Q: The target is a Mycena protein annotated as containing a type I restriction enzyme R protein N-terminal domain, and this sequence may be just one domain of it: MADWPDSVLRRFHAVPPNPRENDFYGPWNKLLSYLFPPASDFTVVPQSYLLSTSRETADFVVEYEILYNNVPVLIVEIKPPGNLRLPTAREEADIQIRRRIRDLSEDCLLPTLHAVSAFGTQVAFYRMATGHQIIPERIPPDPTLLTDTAPLHWWSCDVLQDEGRRKFRSMVTEIEQACENLE

The starting design is a helical minibinder of 73 residues: SEALRRAKRLLLDIFILALGLDDPEEVRAAASFINGLDFEQIRRIREDAVERYPDDEMVQETADRLQAILESQ

Structure prediction before any mutation:
């Protein structure tokens, strides 16, 4: 399977050292616009949400919502790559993307709603088939032990490397095929 | 309590950042130690980390998040 176009790769490679979350908005927008081109029936919709009100400074979650006409078909949420090693950051990302999947599932007409949680280019693939639980299954917190509720291996792929690219393209193909069945 | 659990999780983040823990066994040992702590002990360790790592932006940011939880208690 061919690599991403050079124009997409250049945007990801231009991200500075110690990147902030917003350094990835352009590269991800470029990748998603390549996969879901403006001349198609897909629309790439950037959105931002206030993450927490319990802090002195506001934190925002940026996500891309992909629509086929007016039907949500994919969510991509982006976080800074430096946070991936932190169990708290993974737990927060896990809770956030599961909430978005549930919120949009009522409007999704596809058999499966897909979502991607990204810390930079490291991605975890989520999905929810109609009438089923979200995969991967949520790991609830232990009442007595400090445990990892969003294990690192869920973000096992880099979207710029062979396996991550293959998985991401396969997901997009599945979405495109499901959208064809909507007529 | 949920607040105590969240505080312990943030303190583990501080241990990972400040001590550079990469080994899963080191992370588990830190988690085991932290699991036995109460709010006052967590507060004291947070203050020590802030003092010892003044130039580490991720430690300082995580300590600020932890402080917000501690102040709500």
């Amino acid at each position: 399977m061919a690599d991403w176009p050079d124009s997409v790769l250049r945007r990801f490679h231009a991200v500075p050292p110690n990147p902030r979350e917003n350094d990835f908005y352009g590269p991800w927008n470029k990748l998603l616009s390549y996969l879901f081109p403006p001349a198609s029936d897909f629309t790439v919709v950037p959105q931002s949400y206030l993450l927490s009100t319990s802090r002195e400074t506001a934190d925002f979650v940026v996500e891309y919502e992909i629509l086929y006409n007016n039907v949500p078909v994919l969510i991509v949420e982006i976080k800074p790559p430096g946070n991936l090693r932190l169990p708290t950051a993974r737990e927060e990302a896990d809770i956030q993307i599961r909430r978005r999947i549930r919120d949009l599932s009522e409007d999704c007409l596809l058999p499966t709603l897909h979502a991607v949680s990204a810390f930079g280019t490291q991605v975890a693939f989520y999905r929810m088939a109609t009438g089923h639980q979200i995969i991967p299954e949520r790991i609830p917190p232990d009442p007595t032990l400090l445990t990892d509720t969003a294990p690192l291996h869920w973000w096992s792929c880099d979207v710029l490397q062979d396996e991550g690219r293959r998985k991401f393209r396969s997901m997009v193909t599945e979405i495109e095929q499901a959208c064809e069945n909507l007529e | 309590s949920e607040a105590l659990r969240r505080a312990k999780r943030l303190l583990l983040d501080i241990f990972i950042l400040a001590l550079g823990l990469d080994d899963p066994e080191e992370v588990r040992a830190a988690a085991s130690f932290i699991n036995g702590l109460d709010f006052e002990q967590i507060r004291r360790i947070r203050e020590d980390a802030v003092e010892r790592y003044p130039d580490d932006e991720m430690v300082q940011e995580t300590a600020d998040r932890l402080q917000a939880i501690l102040e709500s208690q």

Where does it sit?

A: Mainly on the target's stretch from Arg85 to Glu92 and its loop around Leu146. All structures and outcomes here are computed, with binding judged from predicted complexes rather than measured. Edited positions always belong to the binder, and their contact partners to the target.

Q: What do arginine 6 to histidine and methionine 58 to asparagine do? Arg6 has no steady partner, and Met58 grazes Gly82, Asn83 and Leu86.

A: The mutant underperforms the start in silico. It has no reliable placement, so contacts cannot explain why.

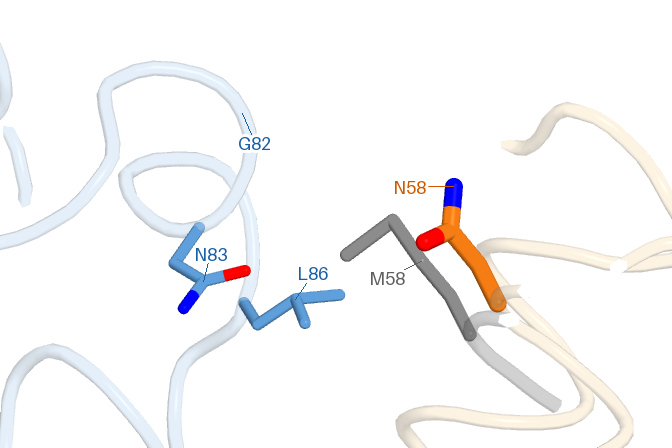
Methionine 58 to asparagine near Gly82, Asn83 and Leu86, with old side chains gray, new ones orange and target residues blue. These views use one predicted model apiece and draw its polar contacts as dashes; the text follows the consensus of the predictions, so the two can differ.

Q: And leucine 21 to alanine, alanine 31 to leucine and arginine 65 to tryptophan? Leu21's backbone hydrogen-bonds to Arg85, Ala31 touches Leu146, and Arg65 forms a salt bridge with Glu92.

A: They are predicted to be neutral, so the start stays. The binder shifts: Ala21 only brushes Arg85, Leu31 meets Leu146, and Trp65 lies against Arg55, Glu56 and Thr57. New contacts may offset lost ones.

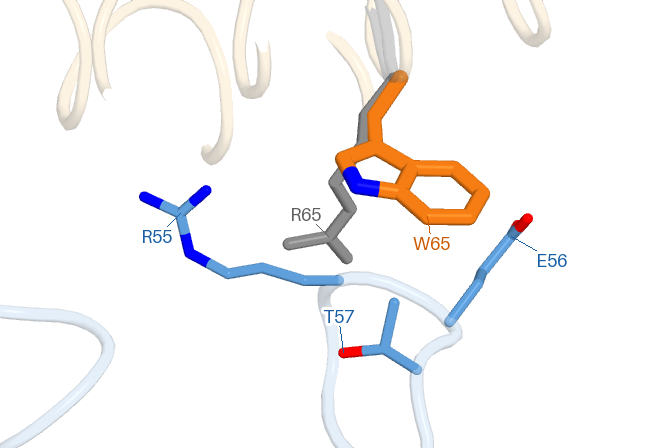
Arginine 65 to tryptophan by Arg55, Glu56 and Thr57, with the old binder laid onto the new pose.

Q: What about isoleucine 16 to tryptophan and glycine 20 to tryptophan? Ile16 touches Pro87 and hydrogen-bonds through its backbone to Arg85, which Gly20 skims.

A: This mutant comes out behind in the prediction, with its position uncertain. The bulky rings may not fit.

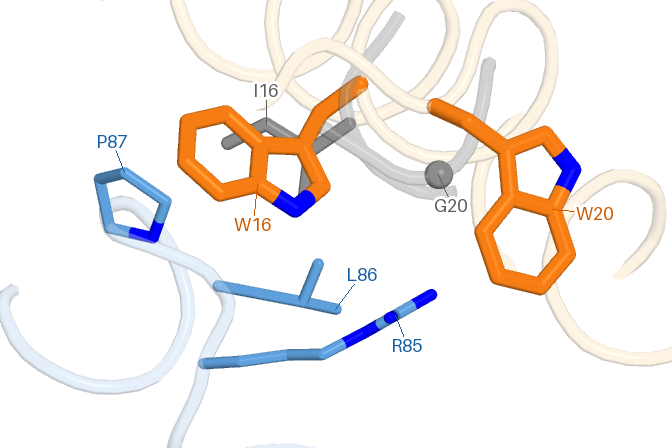
Isoleucine 16 and glycine 20 to tryptophan, near Arg85, Leu86 and Pro87.

Q: Take alanine 3 to aspartate and arginine 9 to aspartate. Ala3 has no steady contact. Arg9 pairs with Glu91, touches Pro87 and Leu146, and hydrogen-bonds to Thr88 and Thr147.

A: The pair is predicted to be beneficial and becomes the best design so far. The binder shifts, Asp3 forms a salt bridge with Arg55, and the binder's Arg6 reaches Glu56 and Glu92. These pairings may outweigh putting Asp9 near the like-charged Glu91.

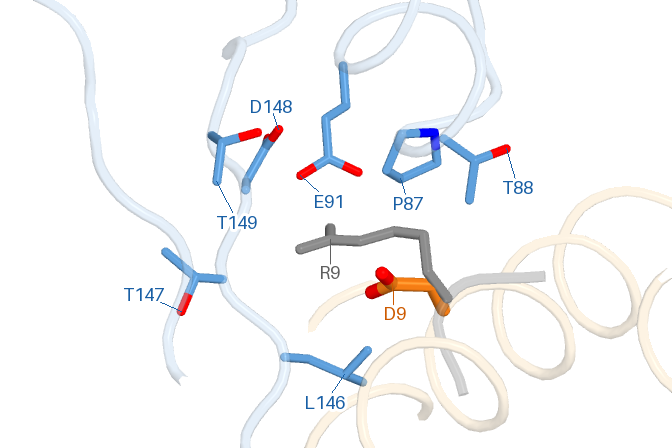
Arginine 9 to aspartate near Thr88, Glu91 and Leu146.

Q: Then lysine 8 to arginine, aspartate 9 to leucine and phenylalanine 15 to tyrosine? Lys8 touches Leu146, Asp9 touches Thr88 and Leu146, and Phe15 has no steady partner.

A: They are predicted to boost binding greatly, and all are kept. Arg8 and Leu9 retain those contacts, and Tyr15 adds none. The binder's Leu10 now meets Thr88, and its Asp13 hydrogen-bonds to that residue's backbone. Leucine plausibly suits the nonpolar surface while removing the repulsion from Glu91, though its effect is not isolated.

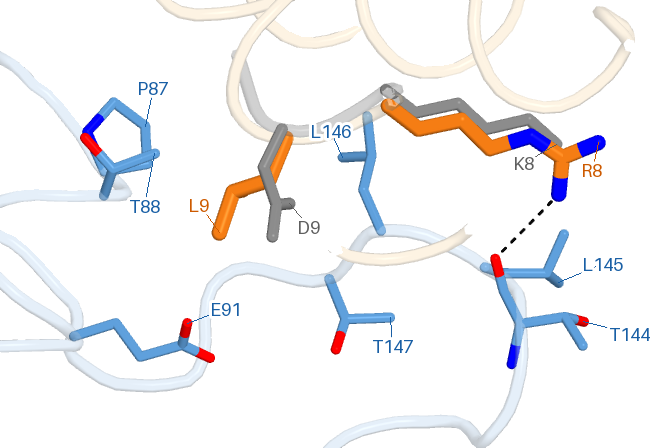
Aspartate 9 to leucine and lysine 8 to arginine, near Thr88, Glu91 and Leu146.

Q: How about leucine 17 to phenylalanine and glutamate 61 to alanine? Leu17 rests on Leu86, and Glu61 lies near the like-charged Asp59.

A: The mutant falls far behind the best design so far in the prediction. Ala61 has no steady partner. Phe17 still meets Leu86, but the binder's Leu10 and Asp13 lose contacts around Thr88, perhaps because the ring displaces their helix.

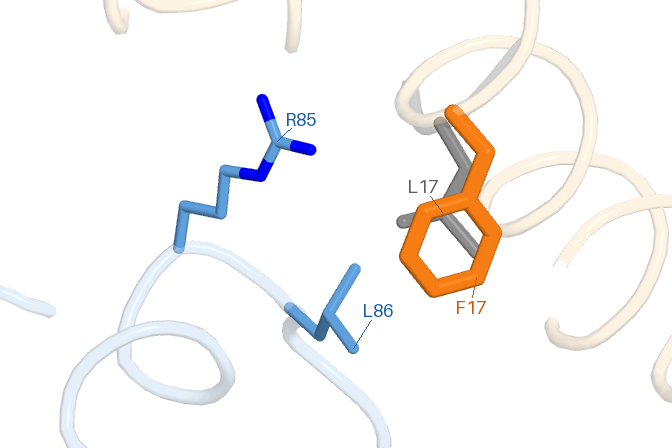
Leucine 17 to phenylalanine beside Arg85 and Leu86.

Q: What of arginine 5 to tryptophan and glutamate 57 to aspartate? Arg5 pairs with Glu91 and touches Pro141, while Glu57 makes no steady contact.

A: They are predicted to be deleterious. Asp57 stays free. Trp5 spreads over Glu91, Pro141, Leu146 and Thr149 and hydrogen-bonds to Thr147's backbone, which apparently cannot replace the salt bridge.

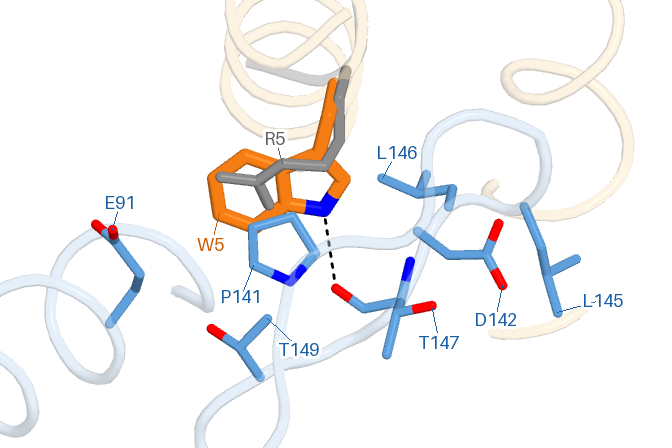
Arginine 5 to tryptophan among Glu91, Pro141, Leu146 and Thr147.

Q: And leucine 9 to alanine with arginine 65 to asparagine? Leu9 sits against Thr88 and Leu146, and Arg65 pairs with Glu92.

A: These are predicted to diminish binding sharply. Ala9 hardly reaches its partners, and Asn65 hydrogen-bonds to Arg55 instead. Lost packing and the lost salt bridge could both matter.

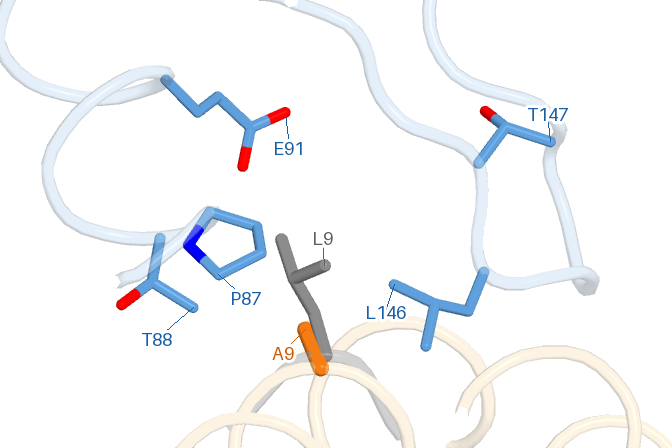
Leucine 9 to alanine near Thr88 and Leu146.

Q: Consider aspartate 13 to methionine and asparagine 35 to valine. Asp13 touches Leu86 and hydrogen-bonds to Thr88. Asn35 touches Leu145 and hydrogen-bonds to Leu146's backbone.

A: The mutant underperforms badly in silico and finds no dependable pose. Neither new side chain can make those hydrogen bonds, a likely cause.

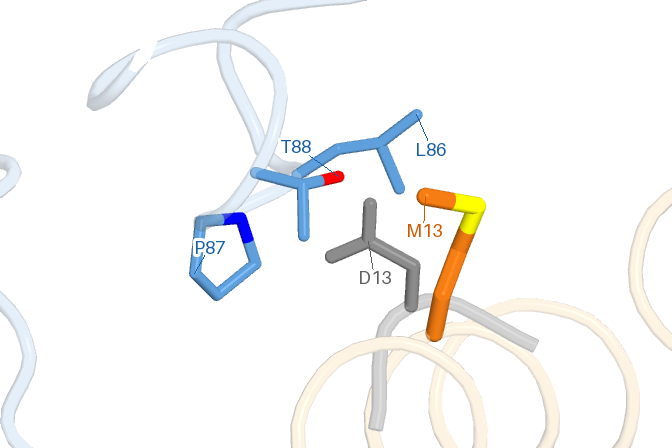
Aspartate 13 to methionine beside Leu86, Pro87 and Thr88.

Q: What if arginine 5 to tryptophan comes with leucine 17 to valine? Arg5 meets Glu91 and Pro141, and Leu17 meets Leu86.

A: That comes out behind in the prediction. Trp5 again trades its charge pairing for broad packing, and the shorter Val17 only skims Arg85 and Leu86. Either could contribute.

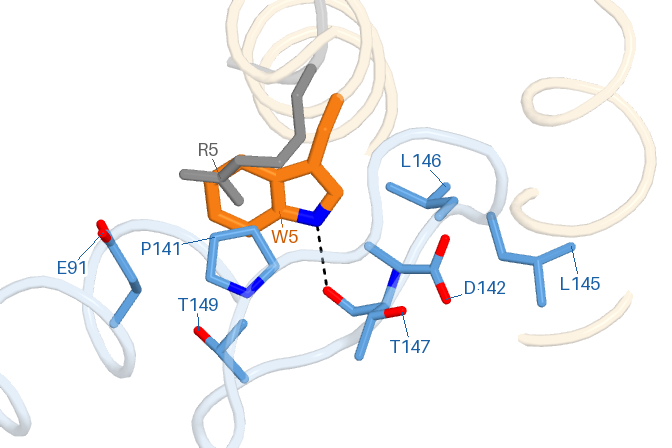
Arginine 5 to tryptophan near Glu91, Pro141 and Thr149.

Q: How do arginine 8 to glutamine and aspartate 13 to valine fare? Arg8 lies on Leu146, and Asp13 touches Leu86 and hydrogen-bonds to Thr88.

A: They are predicted to be strongly deleterious, leaving the placement unresolved. Both mutants lacking Asp13 behave this way, which suggests it is an anchor, although each carries another edit.

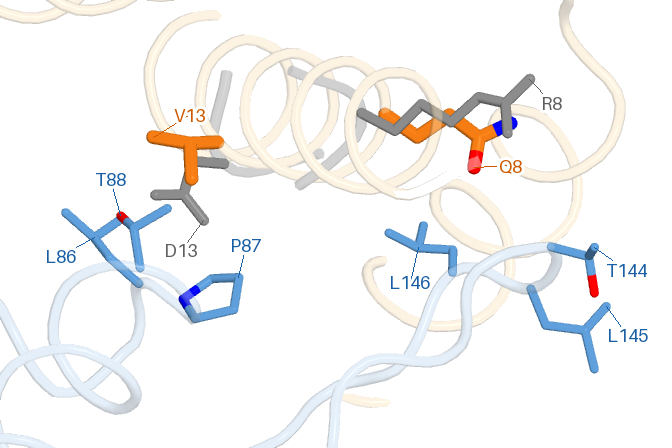
Aspartate 13 to valine and arginine 8 to glutamine, near Thr88 and Leu146.

Q: Try arginine 5 to leucine, leucine 9 to methionine and isoleucine 16 to valine. Arg5 contacts Glu91 and Pro141, Leu9 contacts Thr88 and Leu146, and Ile16 contacts Pro87.

A: In silico, this mutant underperforms by a wide margin. Met9 adds Pro87 and Val16 adds Arg85, but Leu5 merely brushes Leu146. The salt bridges to Glu91 and, from the binder's Arg65, to Glu92 both vanish, probably a heavy cost.

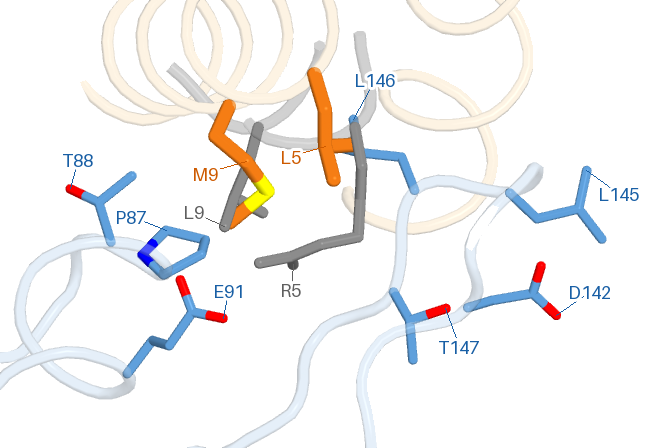
Leucine 9 to methionine and arginine 5 to leucine, near Pro87, Glu91 and Leu146.

Q: What about arginine 6 to glutamate and threonine 62 to valine? Neither has a steady partner in the best design so far.

A: The mutant outperforms that design in silico and replaces it. Glu6 joins the binder's Asp3 in pairing with Arg55, Val62 grazes Leu86, and the binder's Met58 settles against Gly82 and Asn83. An acid likely suits Arg55 better than another positive charge.

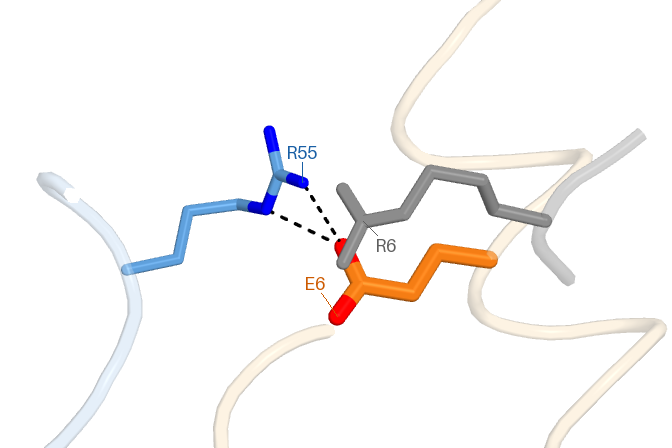
Arginine 6 to glutamate beside Arg55.

Q: And arginine 8 to leucine, isoleucine 16 to tyrosine and leucine 17 to phenylalanine? Arg8 touches Leu146, Ile16 touches Arg85 and Pro87, and Leu17 touches Leu86.

A: They are predicted to diminish binding greatly, and no trustworthy pose emerges. Crowding is possible, since earlier mutants with rings at 16 or 17 also trail.

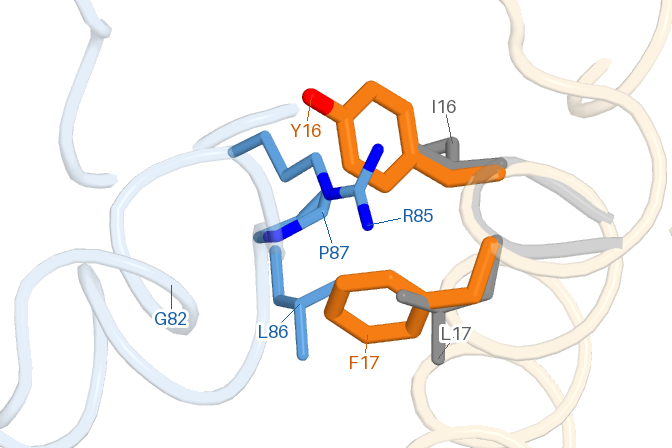
Isoleucine 16 to tyrosine and leucine 17 to phenylalanine near Arg85, Leu86 and Pro87, with the mutant laid onto the earlier pose.

Q: Then leucine 9 to tyrosine and leucine 10 to lysine? Both leucines rest on Thr88, and Leu9 also on Pro87 and Leu146.

A: The prediction puts this mutant far behind, without a settled position. A large ring and a charge may fit poorly on this snug patch.

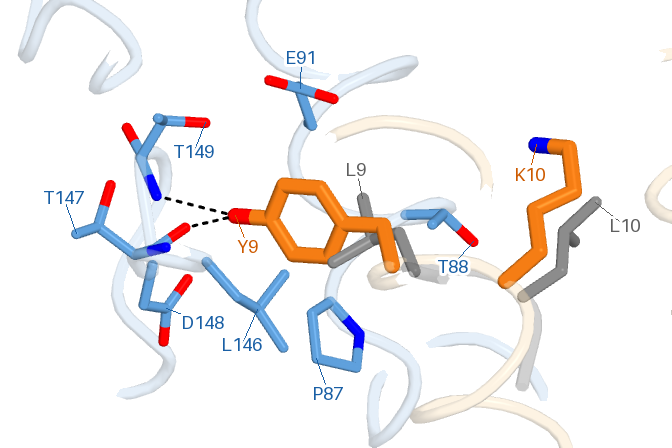
Leucine 9 to tyrosine and leucine 10 to lysine, near Pro87, Thr88 and Leu146.

Q: What of aspartate 3 to tyrosine, leucine 12 to tryptophan and asparagine 35 to phenylalanine? Asp3 pairs with Arg55 and Leu12 touches Pro87. Asn35 touches Leu145 and Leu146 and now hydrogen-bonds to Thr144's backbone.

A: The set is predicted to be highly deleterious. Trp12 and Phe35 both lie against the Leu146 loop, but Tyr3 loses the salt bridge and Phe35 the hydrogen bond. Added bulk seems a poor substitute.

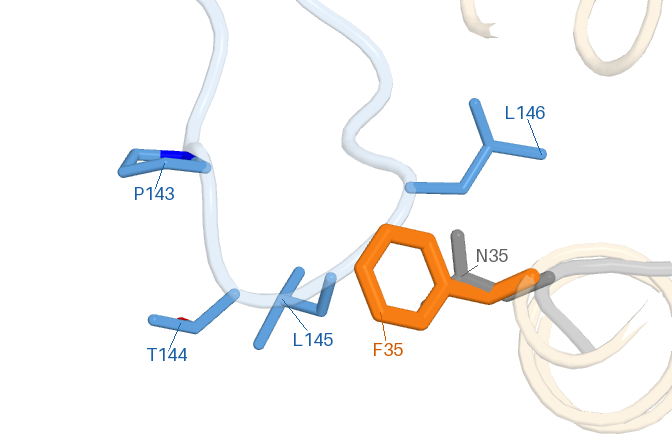
Asparagine 35 to phenylalanine beside Thr144, Leu145 and Leu146.

Q: How about glutamate 6 to glutamine, serine 32 to asparagine and arginine 46 to tyrosine? Only Glu6 has a steady partner, Arg55.

A: This mutant underperforms heavily in silico. Gln6 hydrogen-bonds to Glu91 instead, and Asn32 and Tyr46 make no steady contact. Losing the charge pairing is the likeliest explanation.

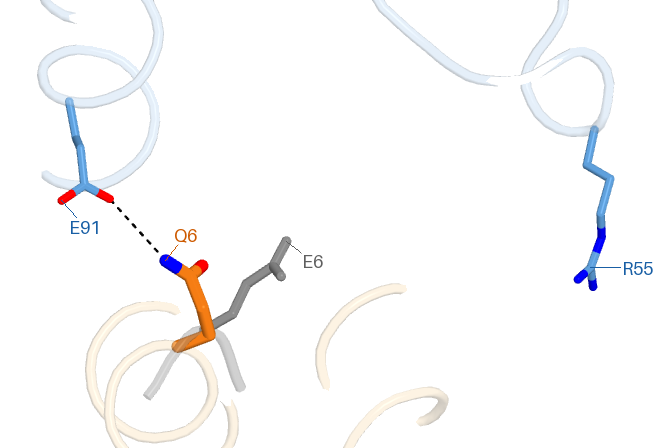
Glutamate 6 to glutamine, with Arg55 and Glu91.

Q: And arginine 5 to histidine with methionine 58 to phenylalanine? Arg5 meets Glu91 and Pro141, and Met58 meets Gly82 and Asn83.

A: They come out far behind in the prediction. His5 keeps Pro141 but offers Glu91 only a hydrogen bond, while Phe58 loses its contacts. Both losses may count.

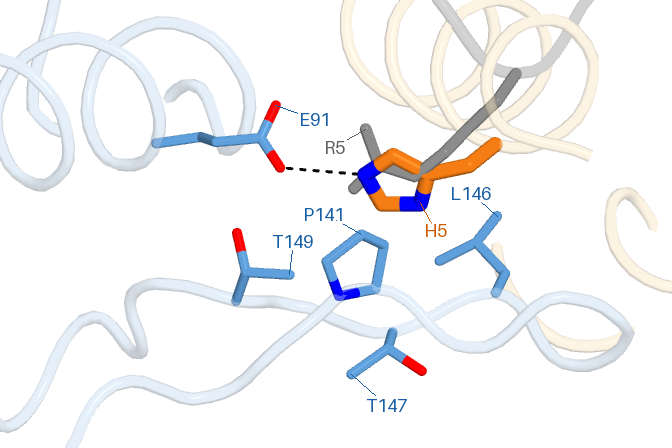
Arginine 5 to histidine near Glu91 and Pro141.

Q: Which design is best overall?

A: The mutant that introduces Glu6 and Val62, which also carries Asp3, Arg8, Leu9 and Tyr15. It far outperforms the start in silico, with a confidently predicted interface: SEDLREARLLLLDIYILALGLDDPEEVRAAASFINGLDFEQIRRIREDAVERYPDDEMVQEVADRLQAILESQ

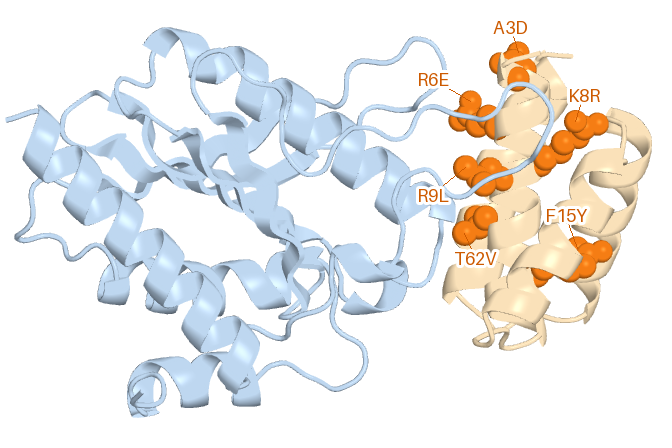
The final complex, with the target pale blue, the binder pale orange and side chains that differ from the start as orange spheres.

Q: What does this target want from a binder?

A: The predictions favor a nonpolar center ringed by matched charges. The binder's Leu9, Leu10, Leu12, Ile16 and Leu17 cover the target's Leu86, Pro87, Thr88 and Leu146, with Arg8 and Ile34 also on Leu146 and Met58 on Gly82 and Asn83. Asp13 supplies hydrogen bonds to Thr88, and Asn35 to the loop backbone at Thr144. Acids at 3 and 6 face Arg55, while arginines at 5 and 65 face Glu91 and Glu92.

The predictions disfavor aromatic rings in the center, shrinking Leu9 or Leu17, and trading Arg5, Asp13 or Asn35 for extra packing. Because the edits come in groups, each position's role remains an inference.